The binder covers a surface of short helices and connecting loops on a helix-turn-helix transcriptional regulator from Bacillaceae. The patch is rich in charged side chains, with a few hydrophobic ones among them. The binder is an antibody Fv, numbered sequentially along each chain. All structures and binding effects described here come from computation, and none has been measured.

Target sequence: MLKGVKKMEREWMIEARKELGFSKSELAKEVKVVRSYITEIEKGNKSPSGKLALKLSRVLKVRMEKFFEEELEAEERELVNQ

Starting design: VH: QVQLVQSGAEVKKPGSSVKVSCKASGGSISKFRISWVRQAPGQGLEWMGWILLVVGKTNYAQKFQGRVIITADESSNTAYMELNSLKSEDTAVYYCAKITALSPSLYSDDETLVLDIWGQGTMVTVSS VL: DIVLTQTPLSLPVSLGDQASISCRSSQSLVDSNGNNNLHWYLQKPGQSPKLLIYKASNLASGVPDRFSGSGSGTDFTLKISRVEAEDLGVYFCSQGGHDSPFTFGAGTKLELK

Co-folded model of the target and the binder:
Amino acid sequence: MLKGVKKMEREWMIEARKELGFSKSELAKEVKVVRSYITEIEKGNKSPSGKLALKLSRVLKVRMEKFFEEELEAEERELVNQ
Amino acid sequence: QVQLVQSGAEVKKPGSSVKVSCKASGGSISKFRISWVRQAPGQGLEWMGWILLVVGKTNYAQKFQGRVIITADESSNTAYMELNSLKSEDTAVYYCAKITALSPSLYSDDETLVLDIWGQGTMVTVSS
Amino acid sequence: DIVLTQTPLSLPVSLGDQASISCRSSQSLVDSNGNNNLHWYLQKPGQSPKLLIYKASNLASGVPDRFSGSGSGTDFTLKISRVEAEDLGVYFCSQGGHDSPFTFGAGTKLELK
């Protein structure tokens, strides 16, 4: 199921970070992860842990739920179509 | 659309202080990193510092360390730059500008920080 | 601090001329990815600066393609293939936001002969 799920790029995250004037390196340093992890989260290849999602939501001034909403909606849509 | 609107021109005496405001519209100041840059008449641009309100962080150029205070107020959506112990050499147009991260493509590792949106400038004249 | 040296400081032109402006950095502006973190701003008379080119060669949004940027390491060039009246003003090269404070060149004034 994860293998067949469409890549869910987090453009809203990229836009929020760029508007804030944060490079990926600066954001990674602020939330204490490696830069590549920020890249993978933004590309939709990985989901952050709950704790990291909370830290990111506070820095980026976004709702924490946004990190998980699209994945949940895609799963719900697949169940309805079964 | 994000816009930055600055306070009006000021005339000051040497030894006094000036506080220039920079009001944001089209977005919350708490989601911005705001920089201050000045330009003496007929001269180039000189970066003074920035504030990143969301993490409570400021950064000042070495030349202005100890004389400049950059603050922001989320409730009024306004950033401020205060320059103390004014001298005639401080006569300049003072700009606020929003820092934005840019890259050639959305997912590029090749990001940079630029001064994207500028206020209209505030002329501060220091004379006896 | 990184020092940016622009030449010439004044560039008289006629409309339709090709123009070339140089910026030399006291240190290499190549980042860990091999990219050149040198930017260009244009300040038209009576206006605030506006971003023109970022990372040596990338045109900012809405900038006409008669503008181009090139260079690597410490030596950078901005070119205008055919100068128009709206291109007159002062051009600043800049660096910053890559582990250092923002700094600017002294400017090159593009003006009519």

In the starting model, CDR-H3 reaches across target Glu9 to Lys24 and over to Arg35. CDR-H1 and CDR-H2 meet the target loop at Gly21 and Phe22, the neighbouring helices, and Lys61. Each variant is built on the current lead, initially the starting design, and compared with it.

The first variant has tryptophan in place of heavy-chain Ala101, a CDR-H3 residue that rests on target Lys18 and makes a hydrogen bond with it, backbone to backbone. The mutation is predicted to be strongly deleterious. No reliable bound arrangement emerges, so new contacts cannot be described. Where the two backbones run this close, there is probably little room for an indole ring.

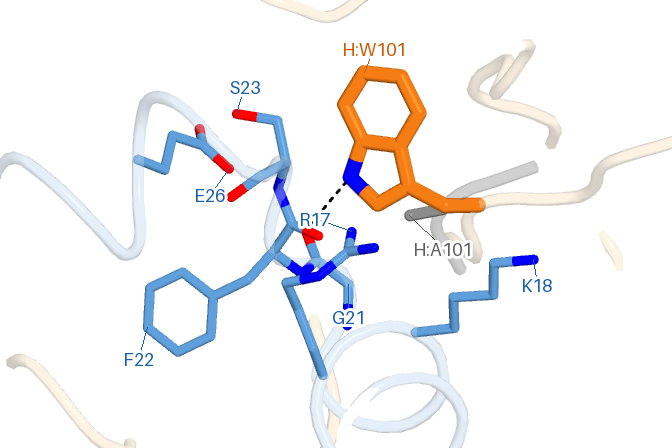
Tryptophan in place of heavy-chain Ala101 near target Lys18, Gly21 and Phe22, with the old side chain gray, the new one orange and target residues blue. Dashes in these pictures mark polar contacts in a single prediction; the discussion ignores those that don't recur across predictions.

Next come glycine in place of heavy-chain Asp109 and glutamine in place of heavy-chain Glu111, both in CDR-H3. Asp109 forms salt bridges with target Lys24 and Arg35, while Glu111 pairs with target Arg17 and hydrogen-bonds to the backbone of Lys24. Computed binding goes down sharply, and the Fv has no dependable placement. Removing both negative charges opposite a basic patch is a likely cause, though the share of each is unknown.

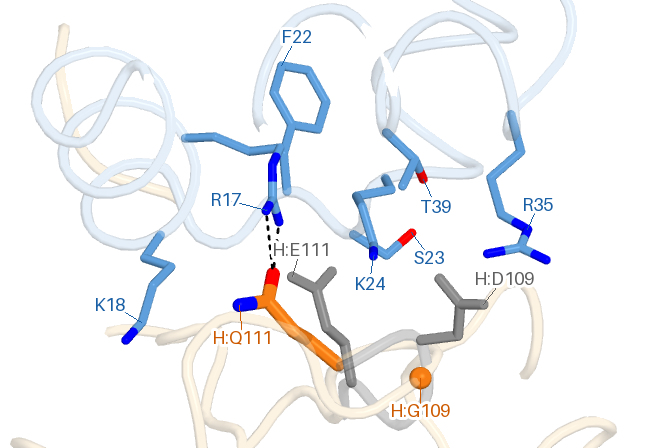
Glycine in place of heavy-chain Asp109 and glutamine in place of Glu111, with target Arg17, Lys24 and Arg35.

Another variant combines aspartate in place of heavy-chain Arg33 with histidine in place of heavy-chain Tyr107. From CDR-H1, Arg33 makes a salt bridge with target Glu26 and hydrogen-bonds to the backbones of Leu20 and Gly21. Tyr107, in CDR-H3, hydrogen-bonds to target Glu9 and lies against Ile14 and Lys43. The result is a large predicted loss, with the docking left uncertain. Aspartate could repel Glu26, but its effect is not separated from that of the histidine.

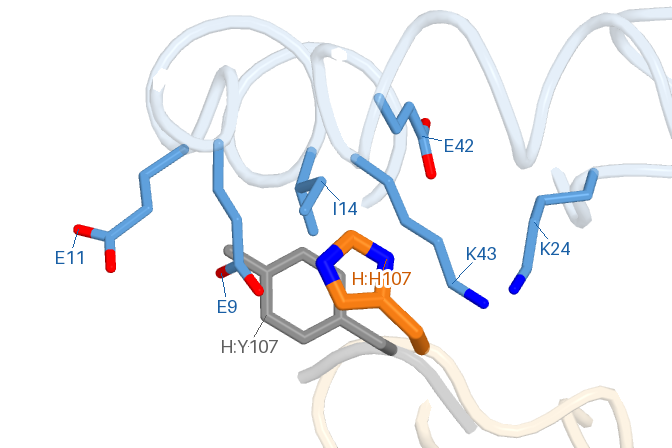
Histidine in place of heavy-chain Tyr107, with target Glu9, Ile14 and Lys43.

Proline in place of heavy-chain Leu106 is paired with serine in place of heavy-chain Tyr107. The leucine sits on target Glu11 and Ile14, beside the tyrosine's contacts with Glu9, Ile14 and Lys43. The pair is predicted to be neutral and is not kept. Pro106 only grazes Glu9 and Ile14, and Ser107 has no persistent partner. This part of CDR-H3 apparently contributes less than its contacts suggest.

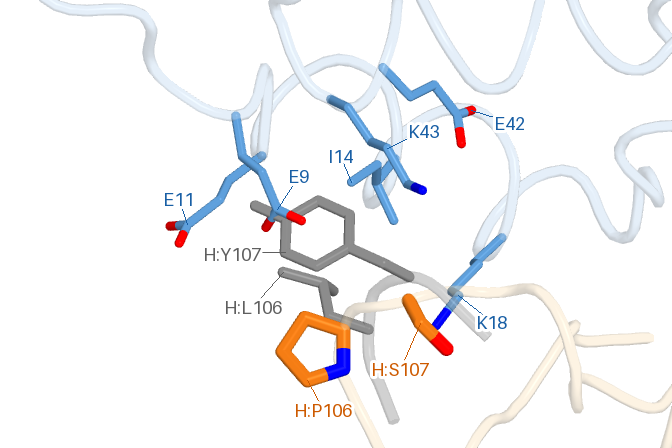
Proline in place of heavy-chain Leu106 and serine in place of Tyr107, with target Glu9, Glu11 and Ile14.

Lysine in place of heavy-chain Arg33 comes with proline in place of heavy-chain Asp109, changing the partner of target Glu26 and that of Lys24 and Arg35. Computed binding falls steeply, and the model cannot settle on a complex. Lysine keeps the positive charge but lacks arginine's broad hydrogen-bonding group, while proline removes a charge and constrains the loop. Either could be responsible.

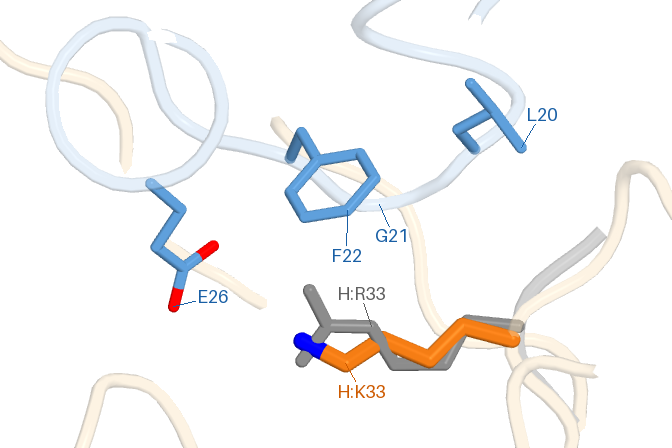
Lysine in place of heavy-chain Arg33, with target Leu20, Gly21, Phe22 and Glu26.

The next variant carries asparagine in place of heavy-chain Lys98 and tryptophan in place of heavy-chain Ser103, both in CDR-H3. Lys98 holds target Glu19 through a salt bridge and a hydrogen bond to its backbone, and Ser103 hydrogen-bonds to target Lys18. Together they are predicted to be strongly deleterious. Asn98 makes no lasting contact, and Trp103 leans on Lys18 without the hydrogen bond. Heavy-chain Lys31 moves from target Lys61 to Glu19, and heavy-chain Arg33 and Leu52 lose contacts with Leu20. The lost polar links may let the Fv slip.

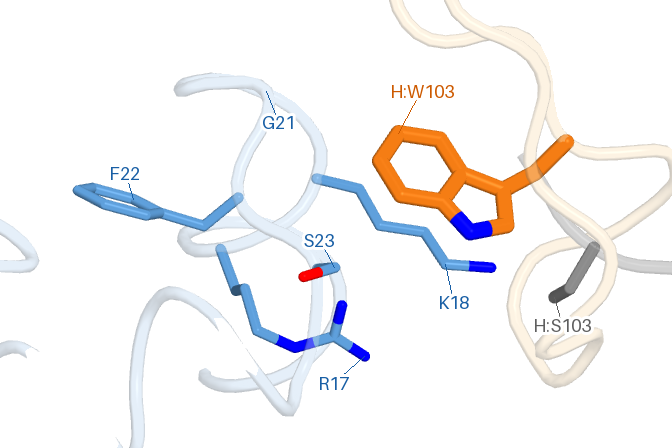
Tryptophan in place of heavy-chain Ser103, with target Arg17, Lys18 and Gly21.

Tyrosine in place of heavy-chain Ala101 returns to the position that lies against target Lys18. This is a predicted loss. Tyr101 keeps the backbone hydrogen bond and spreads onto target Gly21, Phe22 and Ser23. However, heavy-chain Leu113 leaves Gly21, Glu111 loses its bond to the target Lys24 backbone, and Arg33 loses its bond to target Leu20. The ring seems to gain contacts by displacing its neighbours, which fits the greater predicted damage from the larger tryptophan.

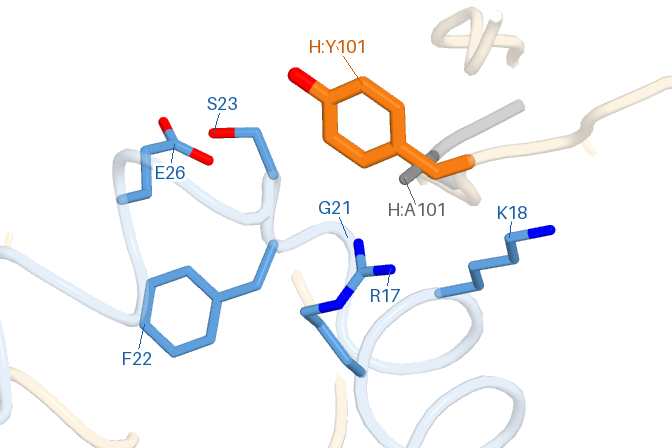
Tyrosine in place of heavy-chain Ala101, with target Lys18, Gly21, Phe22 and Ser23.

Phenylalanine in place of heavy-chain Arg33 is tried alone, at the residue linking target Leu20, Gly21 and Glu26. Computed binding drops heavily, and no trustworthy complex is found. A phenyl ring can neither pair with a glutamate nor donate a hydrogen bond to a backbone carbonyl, which suggests that the site depends on arginine's polar end.

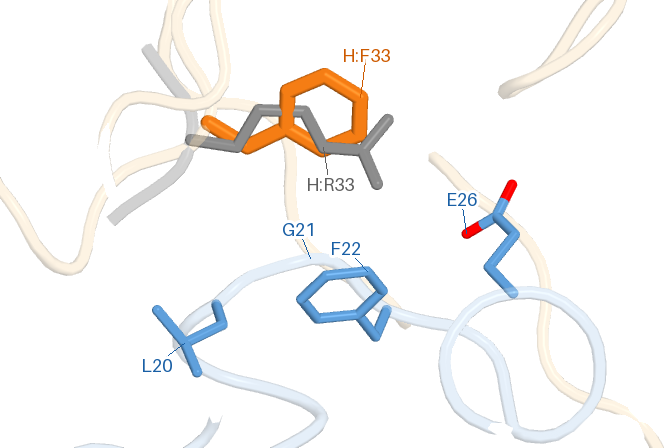
Phenylalanine in place of heavy-chain Arg33, with target Leu20, Gly21, Phe22 and Glu26.

Tyrosine in place of heavy-chain Asp109 is also a single mutation, at the partner of target Lys24 and Arg35. It is predicted to be deleterious. Tyr109 merely brushes Lys24, Arg35 and Thr39, while heavy-chain Glu111 picks up a salt bridge with Lys24. That partial compensation may limit the damage, but the basic patch appears to prefer an acid at position 109.

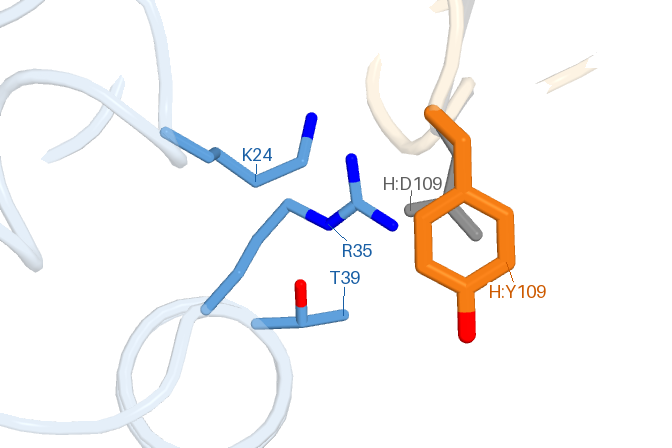
Tyrosine in place of heavy-chain Asp109, with target Lys24, Arg35 and Thr39.

In CDR-L3, the next mutation is glutamate in place of light-chain His98, which has no consistent contact with the target. Computed binding goes up, and this variant becomes the current lead. Glu98 hydrogen-bonds to target Ser23 and rests against it and Glu26. Ser23 lies just before a helix begins, where a carboxylate is often well accommodated. The new bond plausibly outweighs the cost of approaching the like charge of Glu26.

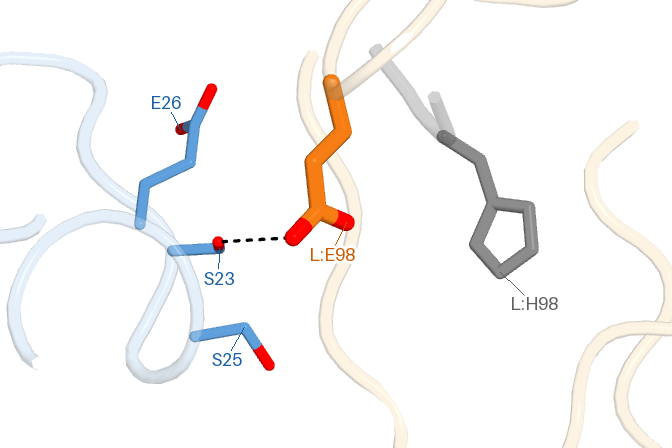
Glutamate in place of light-chain His98, with target Ser23, Ser25 and Glu26.

With light-chain Glu98 carried forward, CDR-H2 receives phenylalanine in place of heavy-chain Val55 and arginine in place of heavy-chain Lys57. In the current lead, Val55 touches target Glu30 and Val59, and Lys57 forms a salt bridge with Glu30. Computed binding is essentially unchanged, so the lead stays. Both new residues keep the same partners, probably because each preserves the hydrophobic or basic character of the old one. The bond from heavy-chain Arg33 to target Leu20 disappears here too, so its loss alone need not be costly.

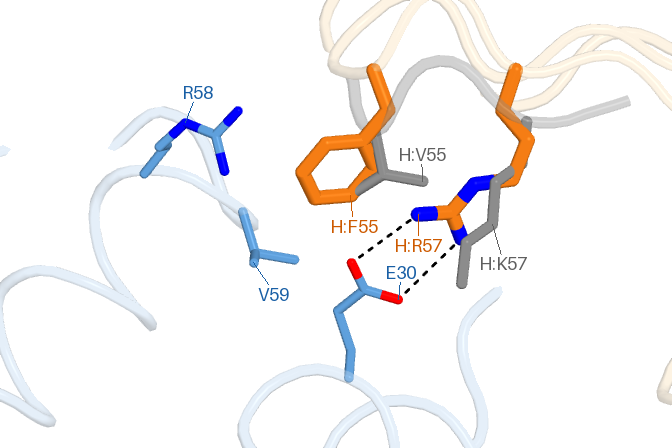
Phenylalanine in place of heavy-chain Val55 and arginine in place of Lys57, with target Glu30, Arg58 and Val59.

Threonine in place of heavy-chain Ile99 is combined with alanine in place of heavy-chain Leu113, both in CDR-H3. Ile99 lightly skims target Lys18 through Gly21, and Leu113 covers Gly21. A large predicted loss follows. Both smaller residues make only faint contact, and heavy-chain Arg33, Leu52 and Val54 all lose interactions with target Leu20. The original side chains may support the shape of the binding loops, since their modest direct contacts hardly explain so large an effect.

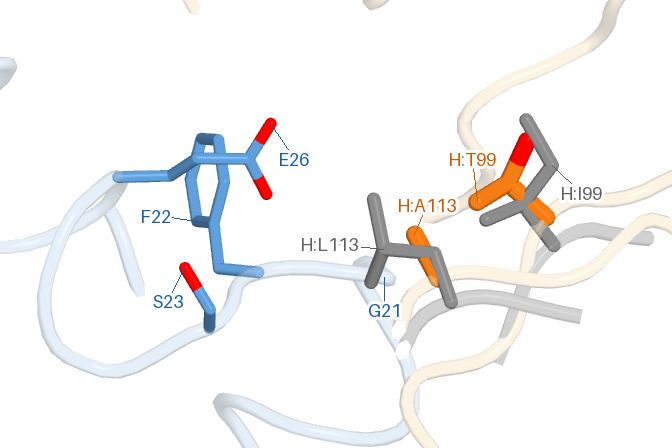
Threonine in place of heavy-chain Ile99 and alanine in place of Leu113, with target Gly21, Phe22 and Ser23.

A further variant has tyrosine in place of heavy-chain Arg33 and asparagine in place of light-chain Glu98. Both old residues meet target Glu26, with Arg33 also bonding to Leu20 and Gly21, and Glu98 to Ser23. The combination is predicted to be severely deleterious and gives no credible bound structure. This resembles the result with phenylalanine at position 33, so losing arginine could suffice, leaving the asparagine's effect unknown.

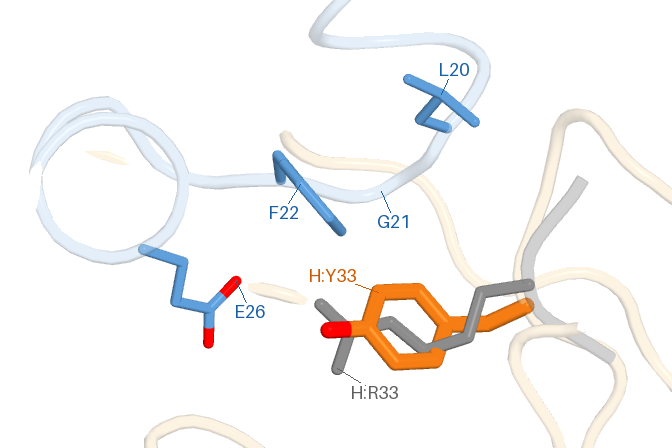
Tyrosine in place of heavy-chain Arg33, with target Leu20, Gly21, Phe22 and Glu26.

Isoleucine in place of heavy-chain Ser30 accompanies serine in place of heavy-chain Val54. Ser30, in CDR-H1, hydrogen-bonds to target Lys61, and Val54, in CDR-H2, sits against target Leu20, Val59 and Lys61. The pair is predicted to be beneficial and joins the current lead. Both new residues lie against Lys61, and Ser54 hydrogen-bonds to the backbone of Val59, although the salt bridge from heavy-chain framework residue Glu74 to Lys61 is lost. Isoleucine may suit the lysine's hydrocarbon stem while serine satisfies an exposed backbone group, but neither can be credited alone.

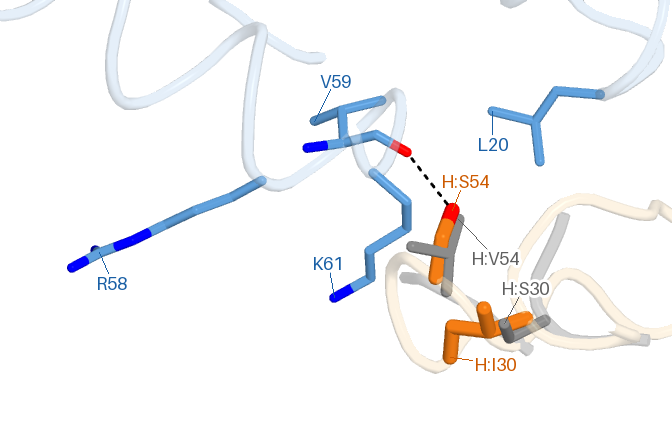
Isoleucine in place of heavy-chain Ser30 and serine in place of Val54, with target Leu20, Val59 and Lys61.

On that lead, tyrosine in place of heavy-chain Phe32 is tried with phenylalanine in place of heavy-chain Ser54. Phe32, in CDR-H1, rests on target Glu19, while Ser54 bonds to the Val59 backbone and touches Lys61. Computed binding goes down substantially. Tyr32 still meets Glu19, and Phe54 contacts target Arg58, Val59 and Lys61 without the hydrogen bond. Valine also lacks that bond and is tolerated, so the ring's bulk is a likelier problem, though the added hydroxyl at position 32 could also matter.

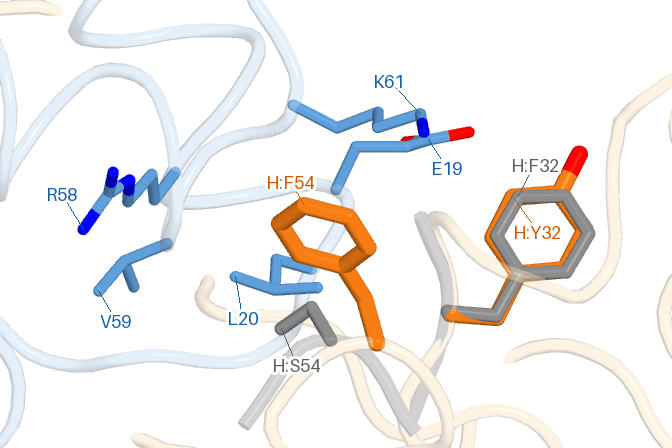
Tyrosine in place of heavy-chain Phe32 and phenylalanine in place of Ser54, with target Glu19, Arg58, Val59 and Lys61.

Proline in place of heavy-chain Leu106 and serine in place of heavy-chain Tyr107 are now tried on the current lead. Here Leu106 touches target Glu11 and Ile14, and Tyr107 hydrogen-bonds to Glu9 and Glu11 while lying on Ile14. The pair is again predicted to be neutral and is not adopted. Pro106 has no regular contact and Ser107 scarcely reaches Glu9, reinforcing the inference that this edge of the interface is dispensable.

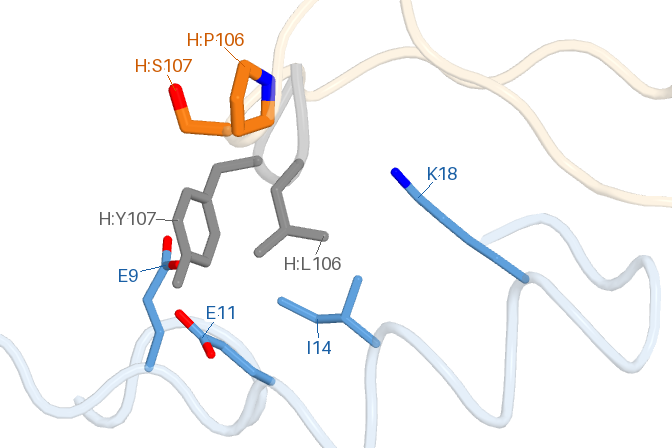
Proline in place of heavy-chain Leu106 and serine in place of Tyr107, with target Glu9, Glu11 and Ile14.

The best design overall carries light-chain Glu98 with heavy-chain Ile30 and Ser54. It shows a predicted gain over the start, and its interface is modelled with confidence.

Final design: VH: QVQLVQSGAEVKKPGSSVKVSCKASGGSIIKFRISWVRQAPGQGLEWMGWILLSVGKTNYAQKFQGRVIITADESSNTAYMELNSLKSEDTAVYYCAKITALSPSLYSDDETLVLDIWGQGTMVTVSS VL: DIVLTQTPLSLPVSLGDQASISCRSSQSLVDSNGNNNLHWYLQKPGQSPKLLIYKASNLASGVPDRFSGSGSGTDFTLKISRVEAEDLGVYFCSQGGEDSPFTFGAGTKLELK

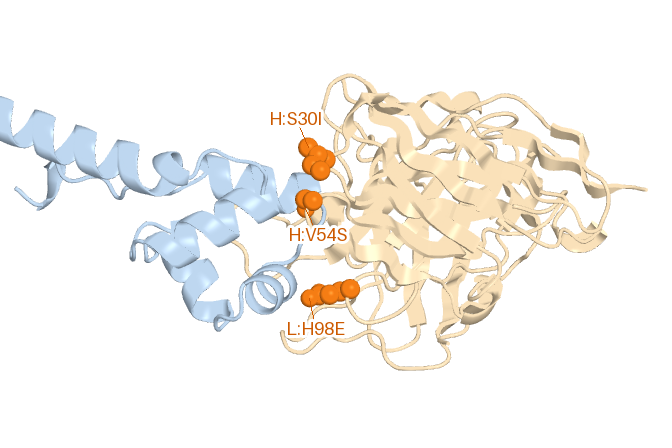
The whole final complex, with the target pale blue, the binder pale orange and the side chains that differ from the start as orange spheres.

The predictions favor a binder that grips the target from Arg17 to Glu26 with well-matched polar groups. The clearest needs are arginine at heavy-chain 33 for target Glu26 and the Gly21 backbone, an acid at heavy-chain 109 for Lys24 and Arg35, and a small residue at heavy-chain 101 against Lys18. Paired mutations also support keeping heavy-chain Glu111 opposite Arg17, Lys98 opposite Glu19, Ser103 beside Lys18, and the hydrophobic Ile99 and Leu113 near Gly21.

Around that core, the predictions favor glutamate at light-chain 98 for target Ser23, and heavy-chain Ile30 together with Ser54 beside Val59 and Lys61. Heavy-chain 106 and 107 tolerate smaller residues, and 55 and 57 accept replacements of similar character. The changes to avoid are removing the central charge pairs and placing aromatic rings at heavy-chain 33, 101, 109 and probably 54, where even added contact comes with lower computed binding.